# Fitting a minibinder to RecQ-mediated genome instability protein 2

This site on RecQ-mediated genome instability protein 2 mixes greasy side chains with acidic groups and exposed backbone. A binder has to cover the nonpolar surface without stranding polar atoms away from water.

The target sequence: MSRILDQPARKMFLTHLTHCRHCAGSTGNSGASPESPSQTWSAEYEGKTIEFSMVTTQGVIIETKDSFDSILIDDGTAIALVKGCHKIAQQTQTVQASKGQYVMVVGQLLRTGSVPVIRPFKIQNLGHNAEMATMWPLEVIDGMNPNVL

The starting design, a helical minibinder of 63 residues: MSEEKIEEAFEFLKRAYEELEEEEPGNKALAVVLAFREFFEKYPDISLKDLVEVLAKFREEYF

Computed backbone of the complex, before any changes:
Amino acid sequence: MSRILDQPARKMFLTHLTHCRHCAGSTGNSGASPESPSQTWSAEYEGKTIEFSMVTTQGVIIETKDSFDSILIDDGTAIALVKGCHKIAQQTQTVQASKGQYVMVVGQLLRTGSVPVIRPFKIQNLGHNAEMATMWPLEVIDGMNPNVL
Amino acid sequence: MSEEKIEEAFEFLKRAYEELEEEEPGNKALAVVLAFREFFEKYPDISLKDLVEVLAKFREEYF
């Protein structure tokens, strides 16, 4: 079992992924390697540093690319590219990804920037469930600052 | 924000959702996300505390 899959995923807004920094690779002394399961990122949020290796995100699919191997998701805060979807679909026997569907994506951040790139380990189709989409921002906030709720 | 401003923000979100849902009936999750996009464009500096309050009102109205 992959050590990355054993780590808890942090619930995040997509905008939190736009300005992340590597925790382990910034100086090169404990730099990330292709075989390191603990690629760790940090993001800043209201003066706090949030550290994560795996993220849980939700959003609506607004575009599909490369015969559905890549999808763009939008959670209202930013747009992210989810790249490599065919590998997990074959392994998990999931999922028709189509434009307009609301999905949960669990995965690793591959690249930060204005359109962050996520390698998915799980994609779950949540259908068109408005209550889930409404609750998602509250779940993110609760995970980051439980005393606000 | 004041309670009056929270109510204004809630009414903005509510209106955006209702208009978007009417344009594409049957995909309420899409309408919610697009309404959030309009909301965050209008209120880019909203605090998390105020956002929680607006979202609680929105959830109570529809769910």
């Amino acid at each position: 079992m992959s050590r990355i899959l054993d780590q808890p995923a942090r619930k995040m807004f997509l905008t939190h992924l736009t300005h992340c920094r590597h925790c382990a690779g910034s100086t090169g002394n404990s730099g990330a390697s292709p075989e390191s399961p603990s690629q760790t990122w940090s993001a800043e949020y209201e003066g706090k540093t949030i550290e994560f290796s795996m993220v849980t995100t939700q959003g609506v699919i607004i575009e599909t690319k490369d015969s559905f191997d890549s999808i763009l998701i939008d959670d209202g805060t930013a747009i992210a590219l989810v790249k490599g979807c065919h590998k997990i679909a074959q392994q998990t026997q999931t999922v028709q990804a189509s434009k307009g569907q609301y999905v949960m994506v669990v995965g690793q951040l591959l690249r930060t920037g204005s359109v962050p790139v996520i390698r998915p380990f799980k994609i779950q189709n949540l259908g068109h469930n408005a209550e889930m989409a409404t609750m998602w921002p509250l779940e993110v906030i609760d995970g980051m600052n439980p005393n606000v709720l | 924000m004041s309670e009056e401003k929270i109510e204004e923000a809630f009414e903005f979100l509510k209106r955006a959702y209702e208009e978007l849902e009417e344009e594409e009936p049957g995909n309420k999750a899409l309408a919610v996300v697009l309404a959030f996009r309009e909301f965050f464009e209008k209120y880019p500096d909203i605090s998390l505390k105020d956002l929680v309050e607006v979202l609680a009102k929105f959830r109570e109205e529809y769910f």

Every structure and outcome here is a computed prediction, with no measured affinity behind it. Each round edits the best design so far, and edits carry forward only if they rank higher.

## Round 1: tyrosine at 40, leucine at 49

With tyrosine in place of Phe40 and leucine in place of Lys49, the binder ranks lower. The ring on helix 2 still meets target Thr77, while leucine on helix 3 rests against target Val148, which lysine only grazes. These contacts leave the decline unexplained.

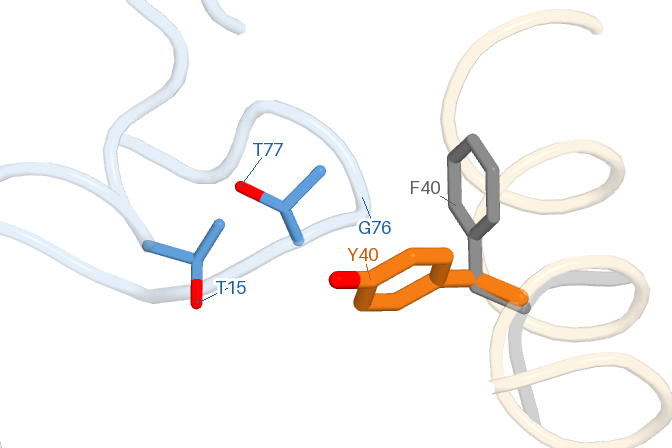
Tyrosine (orange) in place of Phe40 (gray), with target Thr15, Gly76 and Thr77 (blue). Throughout, dashed lines are the polar contacts of just the one model drawn; the discussion ignores those that don't recur across predictions.

## Round 2: leucine at 36

Leucine in place of Phe36 leaves the ranking about level. On helix 2, the ring lies against target Thr134 and Pro137, whereas leucine only skims the surface, suggesting that this aromatic packing is dispensable.

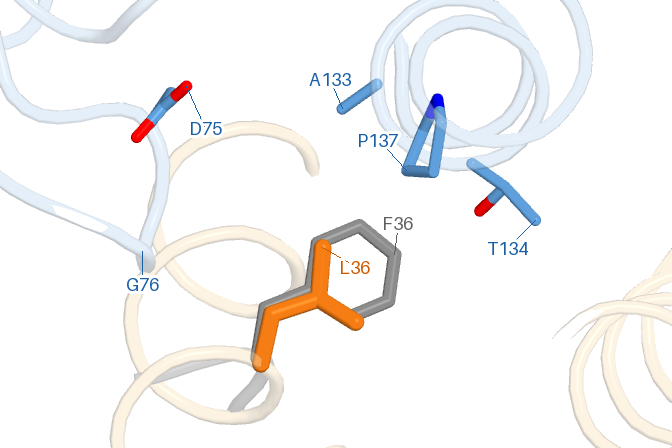
Leucine in place of Phe36, with target Thr134 and Pro137.

## Round 3: tyrosine at 40

Tyrosine in place of Phe40, now alone, is inferior by the score. Both rings touch target Thr77, so the added hydroxyl carries a cost that the contacts do not clearly explain.

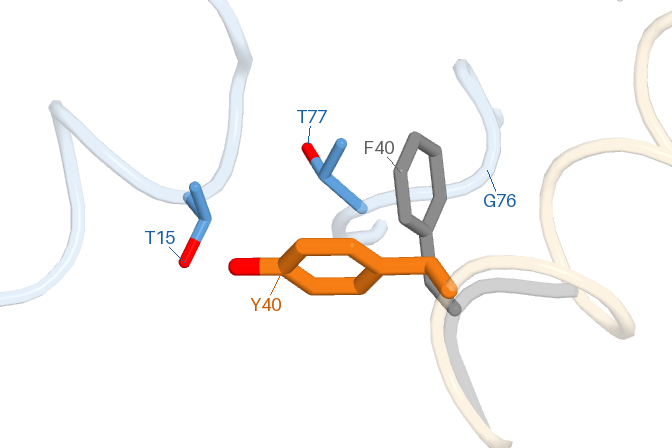
Tyrosine in place of Phe40, with target Gly76 and Thr77.

## Round 4: isoleucine at 55, tyrosine at 63

Isoleucine in place of Leu55 and tyrosine in place of Phe63 leave predicted affinity essentially unchanged. On helix 3, the similarly greasy isoleucine keeps target Pro137 and Leu138. The binder's terminal ring retains target Ala130 and Glu131 but loses Thr134.

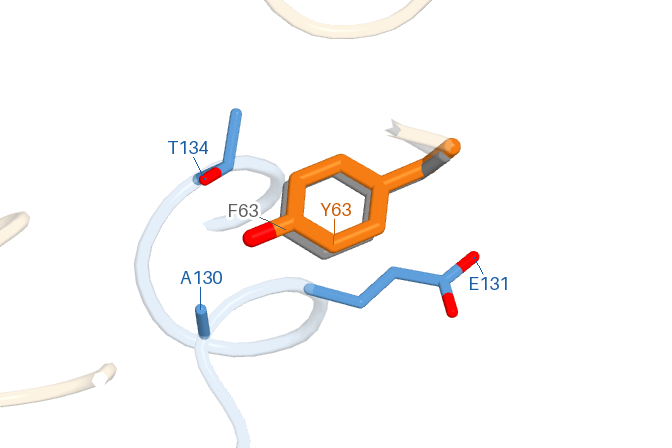
Tyrosine in place of Phe63, with target Ala130, Glu131 and Thr134.

## Round 5: glycine at 29, methionine at 48

With glycine in place of Ala29 and methionine in place of Leu48, the modelled interface deteriorates. Glycine keeps the backbone hydrogen bond to target His128 but loses packing against Tyr102, His128 and Asn129. Methionine, on helix 3, adds target Met144 and a backbone hydrogen bond to Glu46. The missing methyl on helix 2 may be responsible, though neither edit is tested alone.

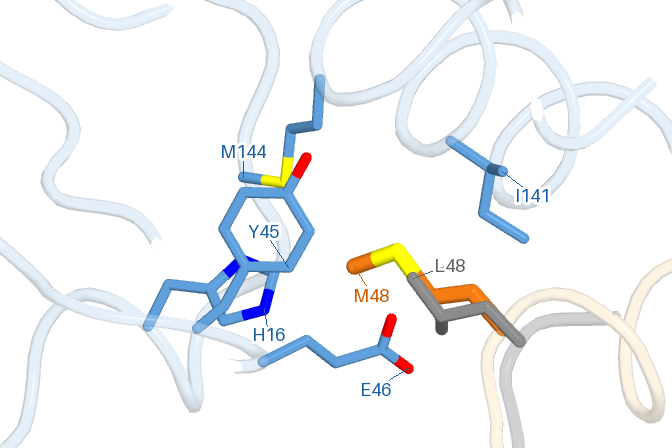
Methionine in place of Leu48, with target Tyr45, Glu46, Ile141 and Met144.

## Round 6: isoleucine at 28

Isoleucine in place of Lys28 is expected to reduce affinity. Either residue touches target Ala130, but binder Ala29 loses its backbone bond to target His128. A branched side chain may unsettle the start of helix 2.

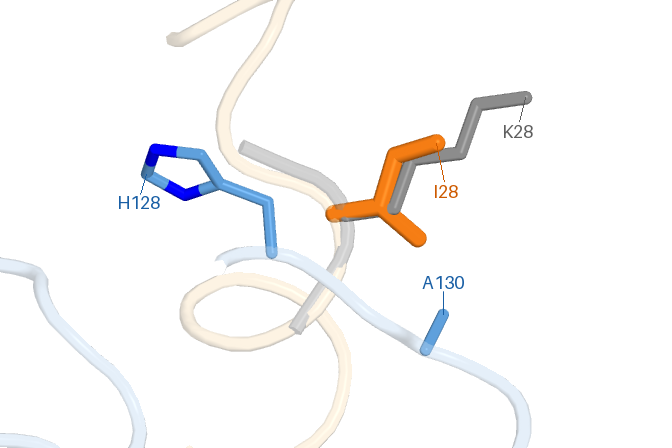
Isoleucine in place of Lys28, with target His128 and Ala130.

## Round 7: tyrosine at 32

Tyrosine in place of Val32 makes the design less likely to bind, by the model. This helix 2 position trades target Ala130 for Thr134 while keeping Ala133. The ring is perhaps too bulky for the space beside those alanines.

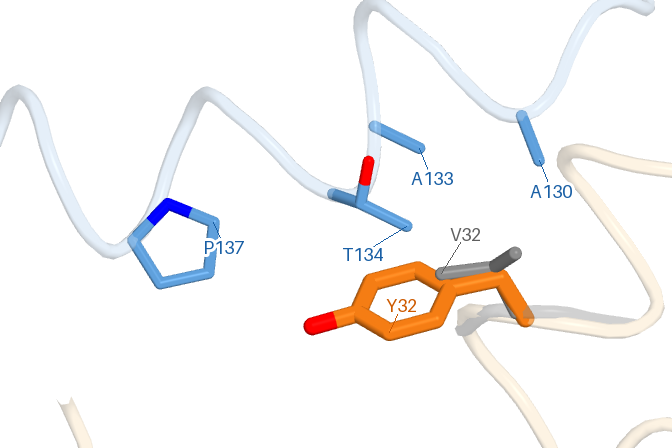
Tyrosine in place of Val32, with target Ala130, Ala133 and Thr134.

## Round 8: tyrosine at 36

Tyrosine in place of Phe36 is roughly a tie. It keeps target Pro137, loses Thr134 and forms a hydrogen bond to the backbone of Ala133. That bond may merely repay the cost of taking the hydroxyl out of water.

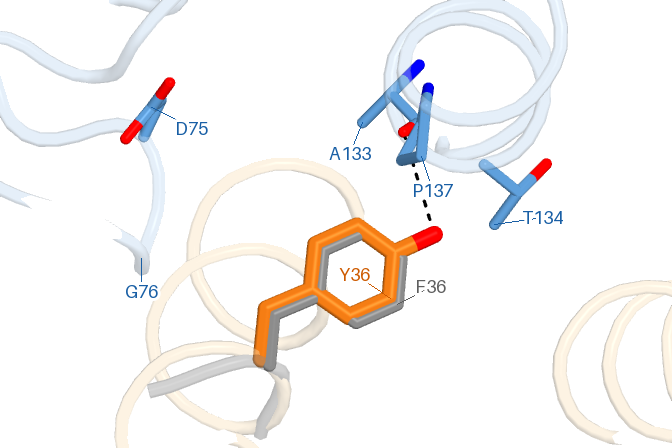
Tyrosine in place of Phe36, with target Ala133, Thr134 and Pro137.

## Round 9: leucine at 36, tyrosine at 37

Leucine in place of Phe36 together with tyrosine in place of Arg37 ranks far lower. Leucine again makes only glancing contact. Tyrosine keeps target Gly76 but cannot reproduce arginine's salt bridge to Asp74. Since the leucine alone is neutral, the lost charge pair on helix 2 is the likely cause.

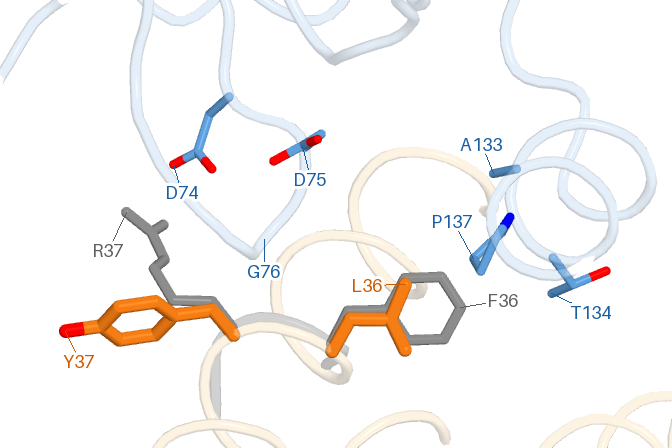
Leucine and tyrosine in place of Phe36 and Arg37, with target Asp74, Gly76 and Pro137.

## Round 10: tryptophan at 51

Tryptophan in place of Leu51 is inferior by the score. Leucine on helix 3 sits against target Ile141, while tryptophan meets Pro137 instead, possibly because its broad ring cannot fit the same space.

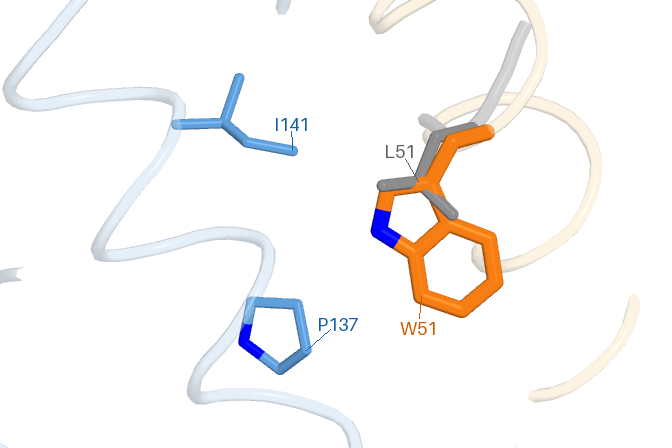
Tryptophan in place of Leu51, with target Pro137 and Ile141.

## Round 11: alanine at 52, histidine at 59

With alanine in place of Val52 and histidine in place of Arg59, the modelled interface improves, and both helix 3 edits carry forward. Alanine keeps target Ile141 but gives up Leu138 and Leu149, while histidine touches Thr134 as well as Met135. Backbone hydrogen bonds appear from binder Lys28 to target His128 and from binder Leu48 to target Glu46. The binder may seat better overall, but neither edit can take individual credit.

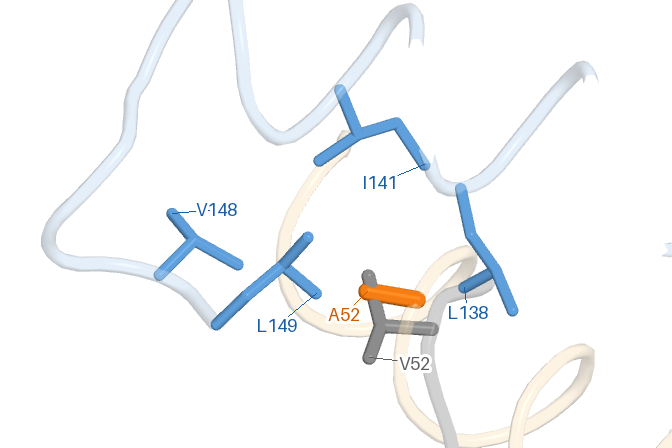
Alanine in place of Val52, with target Leu138, Ile141 and Leu149.

## Round 12: tyrosine at 27, isoleucine at 29

Tyrosine in place of Asn27 and isoleucine in place of Ala29 are expected to reduce affinity sharply. Asparagine, in the loop before helix 2, hydrogen-bonds to the backbone of target Gly100, whereas tyrosine finds no lasting partner. Isoleucine adds target Asn129 and Ala130, yet binder positions 28 and 29 lose their backbone bonds to target His128. Extra packing seems a poor substitute.

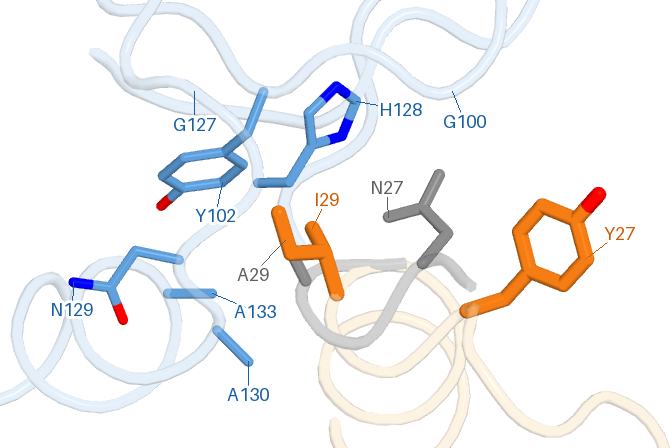
Tyrosine and isoleucine in place of Asn27 and Ala29, with target Gly100, Tyr102 and His128.

## Round 13: glutamine at 40

Glutamine in place of Phe40 ranks about even with the best design so far. It keeps target Thr77 and exchanges packing against Gly76 for a hydrogen bond to that residue's backbone, apparently a fair trade.

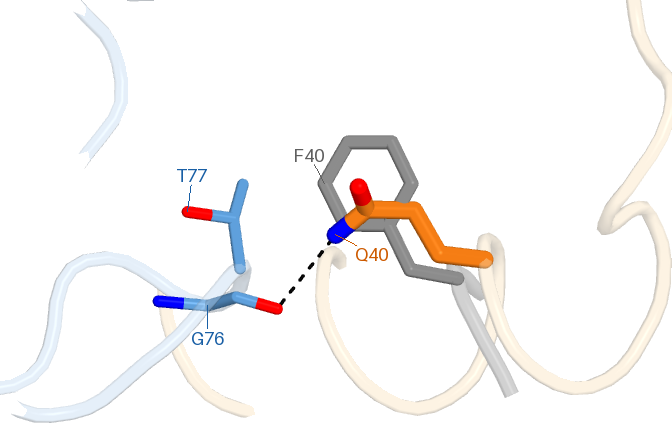
Glutamine in place of Phe40, with target Gly76 and Thr77.

## Round 14: proline at 36, glutamate at 51

Proline in place of Phe36 and glutamate in place of Leu51 make the design far less likely to bind, by the model. The original ring meets target Pro137, and the leucine meets target Phe13 and Ile141, but the edited binder cannot be placed reliably. Proline may disrupt helix 2, and glutamate may bring charge to a greasy patch.

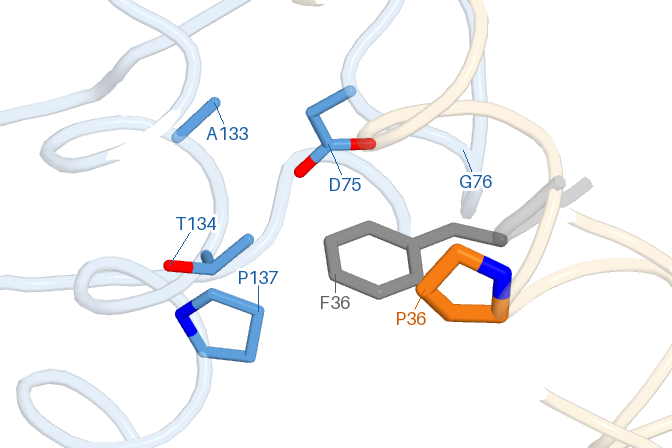
Proline in place of Phe36, with target Ala133, Thr134 and Pro137.

## Round 15: lysine at 33

With lysine in place of Val33, the modelled interface deteriorates badly. Valine on helix 2 nestles among target Val60, Asp74, Asp75 and Tyr102. Lysine loses Asp74 and hydrogen-bonds to the backbone of target Ala133, forming no salt bridge. Its charge is probably buried without adequate compensation.

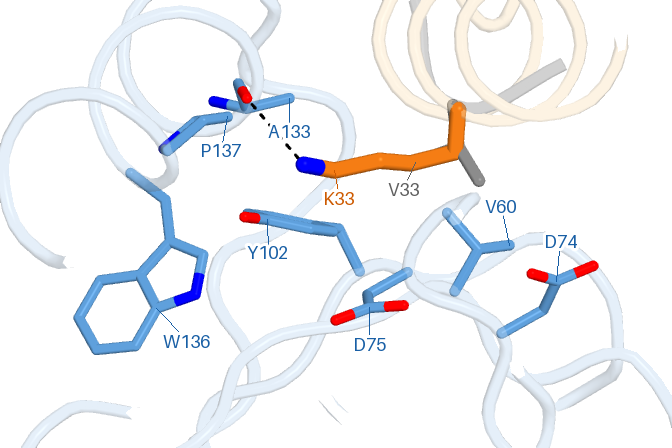
Lysine in place of Val33, with target Val60, Asp75, Tyr102 and Ala133.

## Round 16: asparagine at 63

Asparagine in place of Phe63 is expected to enhance affinity, and it carries forward. The terminal ring leans on target Ala130, Glu131 and Thr134. Asparagine lets go of Ala130 but hydrogen-bonds to Thr134 and the backbone of Glu131, while binder His59 also bonds to target Thr134. This polar stretch of helix appears to suit a small amide.

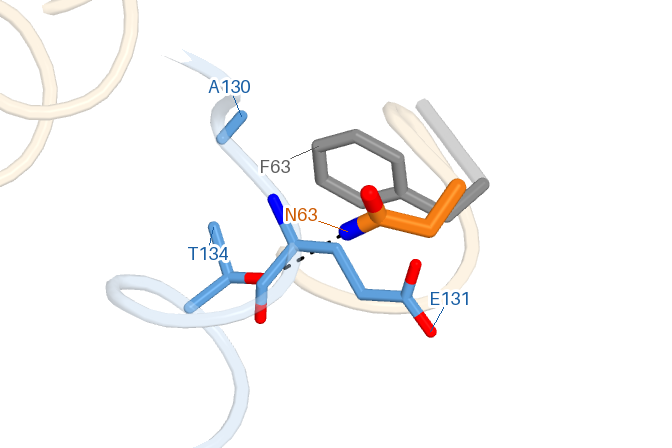
Asparagine in place of Phe63, with target Ala130, Glu131 and Thr134.

## Round 17: tryptophan at 27, proline at 29

Tryptophan in place of Asn27 with proline in place of Ala29 ranks lower. Tryptophan touches target Gly100 without asparagine's hydrogen bond. Proline, which has no backbone NH, keeps alanine's packing but loses the bond to target His128. Either loss could explain the decline.

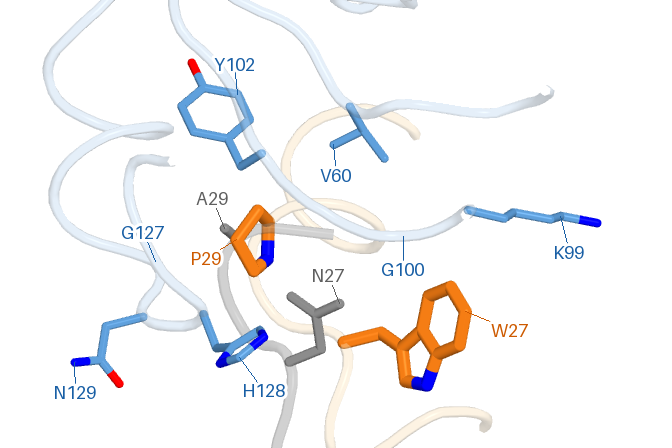
Tryptophan and proline in place of Asn27 and Ala29, with target Gly100, Tyr102 and His128.

## The resulting design

The overall best has alanine in place of Val52, histidine in place of Arg59 and asparagine in place of Phe63. It ranks higher than the start, with a confidently predicted interface.

Its sequence: MSEEKIEEAFEFLKRAYEELEEEEPGNKALAVVLAFREFFEKYPDISLKDLAEVLAKFHEEYN

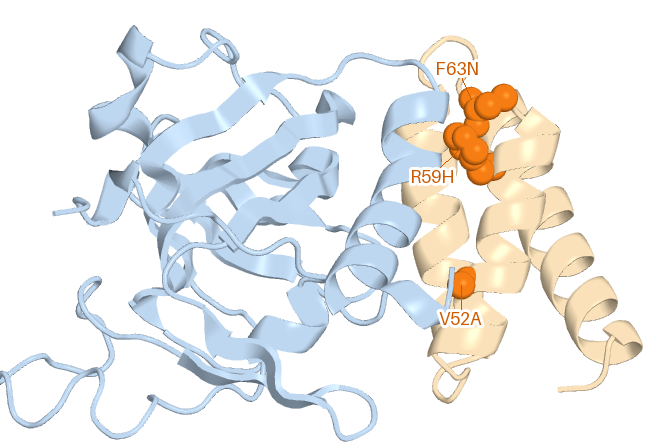
The final complex, with the target pale blue, the binder pale orange and the changed side chains as orange spheres.

## What this target wants

Around the start of helix 2, the predictions favor binder Asn27, Lys28 and Ala29, which hydrogen-bond to the target backbone at Gly100 and His128. Further along, they favor compact valines at 32 and 33, and Arg37 paired with target Asp74. Binder position 36 tolerates leucine or tyrosine, while 40 accepts glutamine but fares worse with tyrosine.

On helix 3, the predictions favor aliphatic side chains: Leu48 against target Tyr45, and Leu51 and Leu55 over target Pro137, Leu138 and Ile141. They also prefer binder Ala52 and His59 as a pair, and a terminal amide bonding to target Glu131 and Thr134.

The things to avoid, by the model, are bulky rings at binder positions 32 and 51, lysine at 33, loss of the salt bridge at 37, and edits that sacrifice backbone hydrogen bonds near the start of helix 2.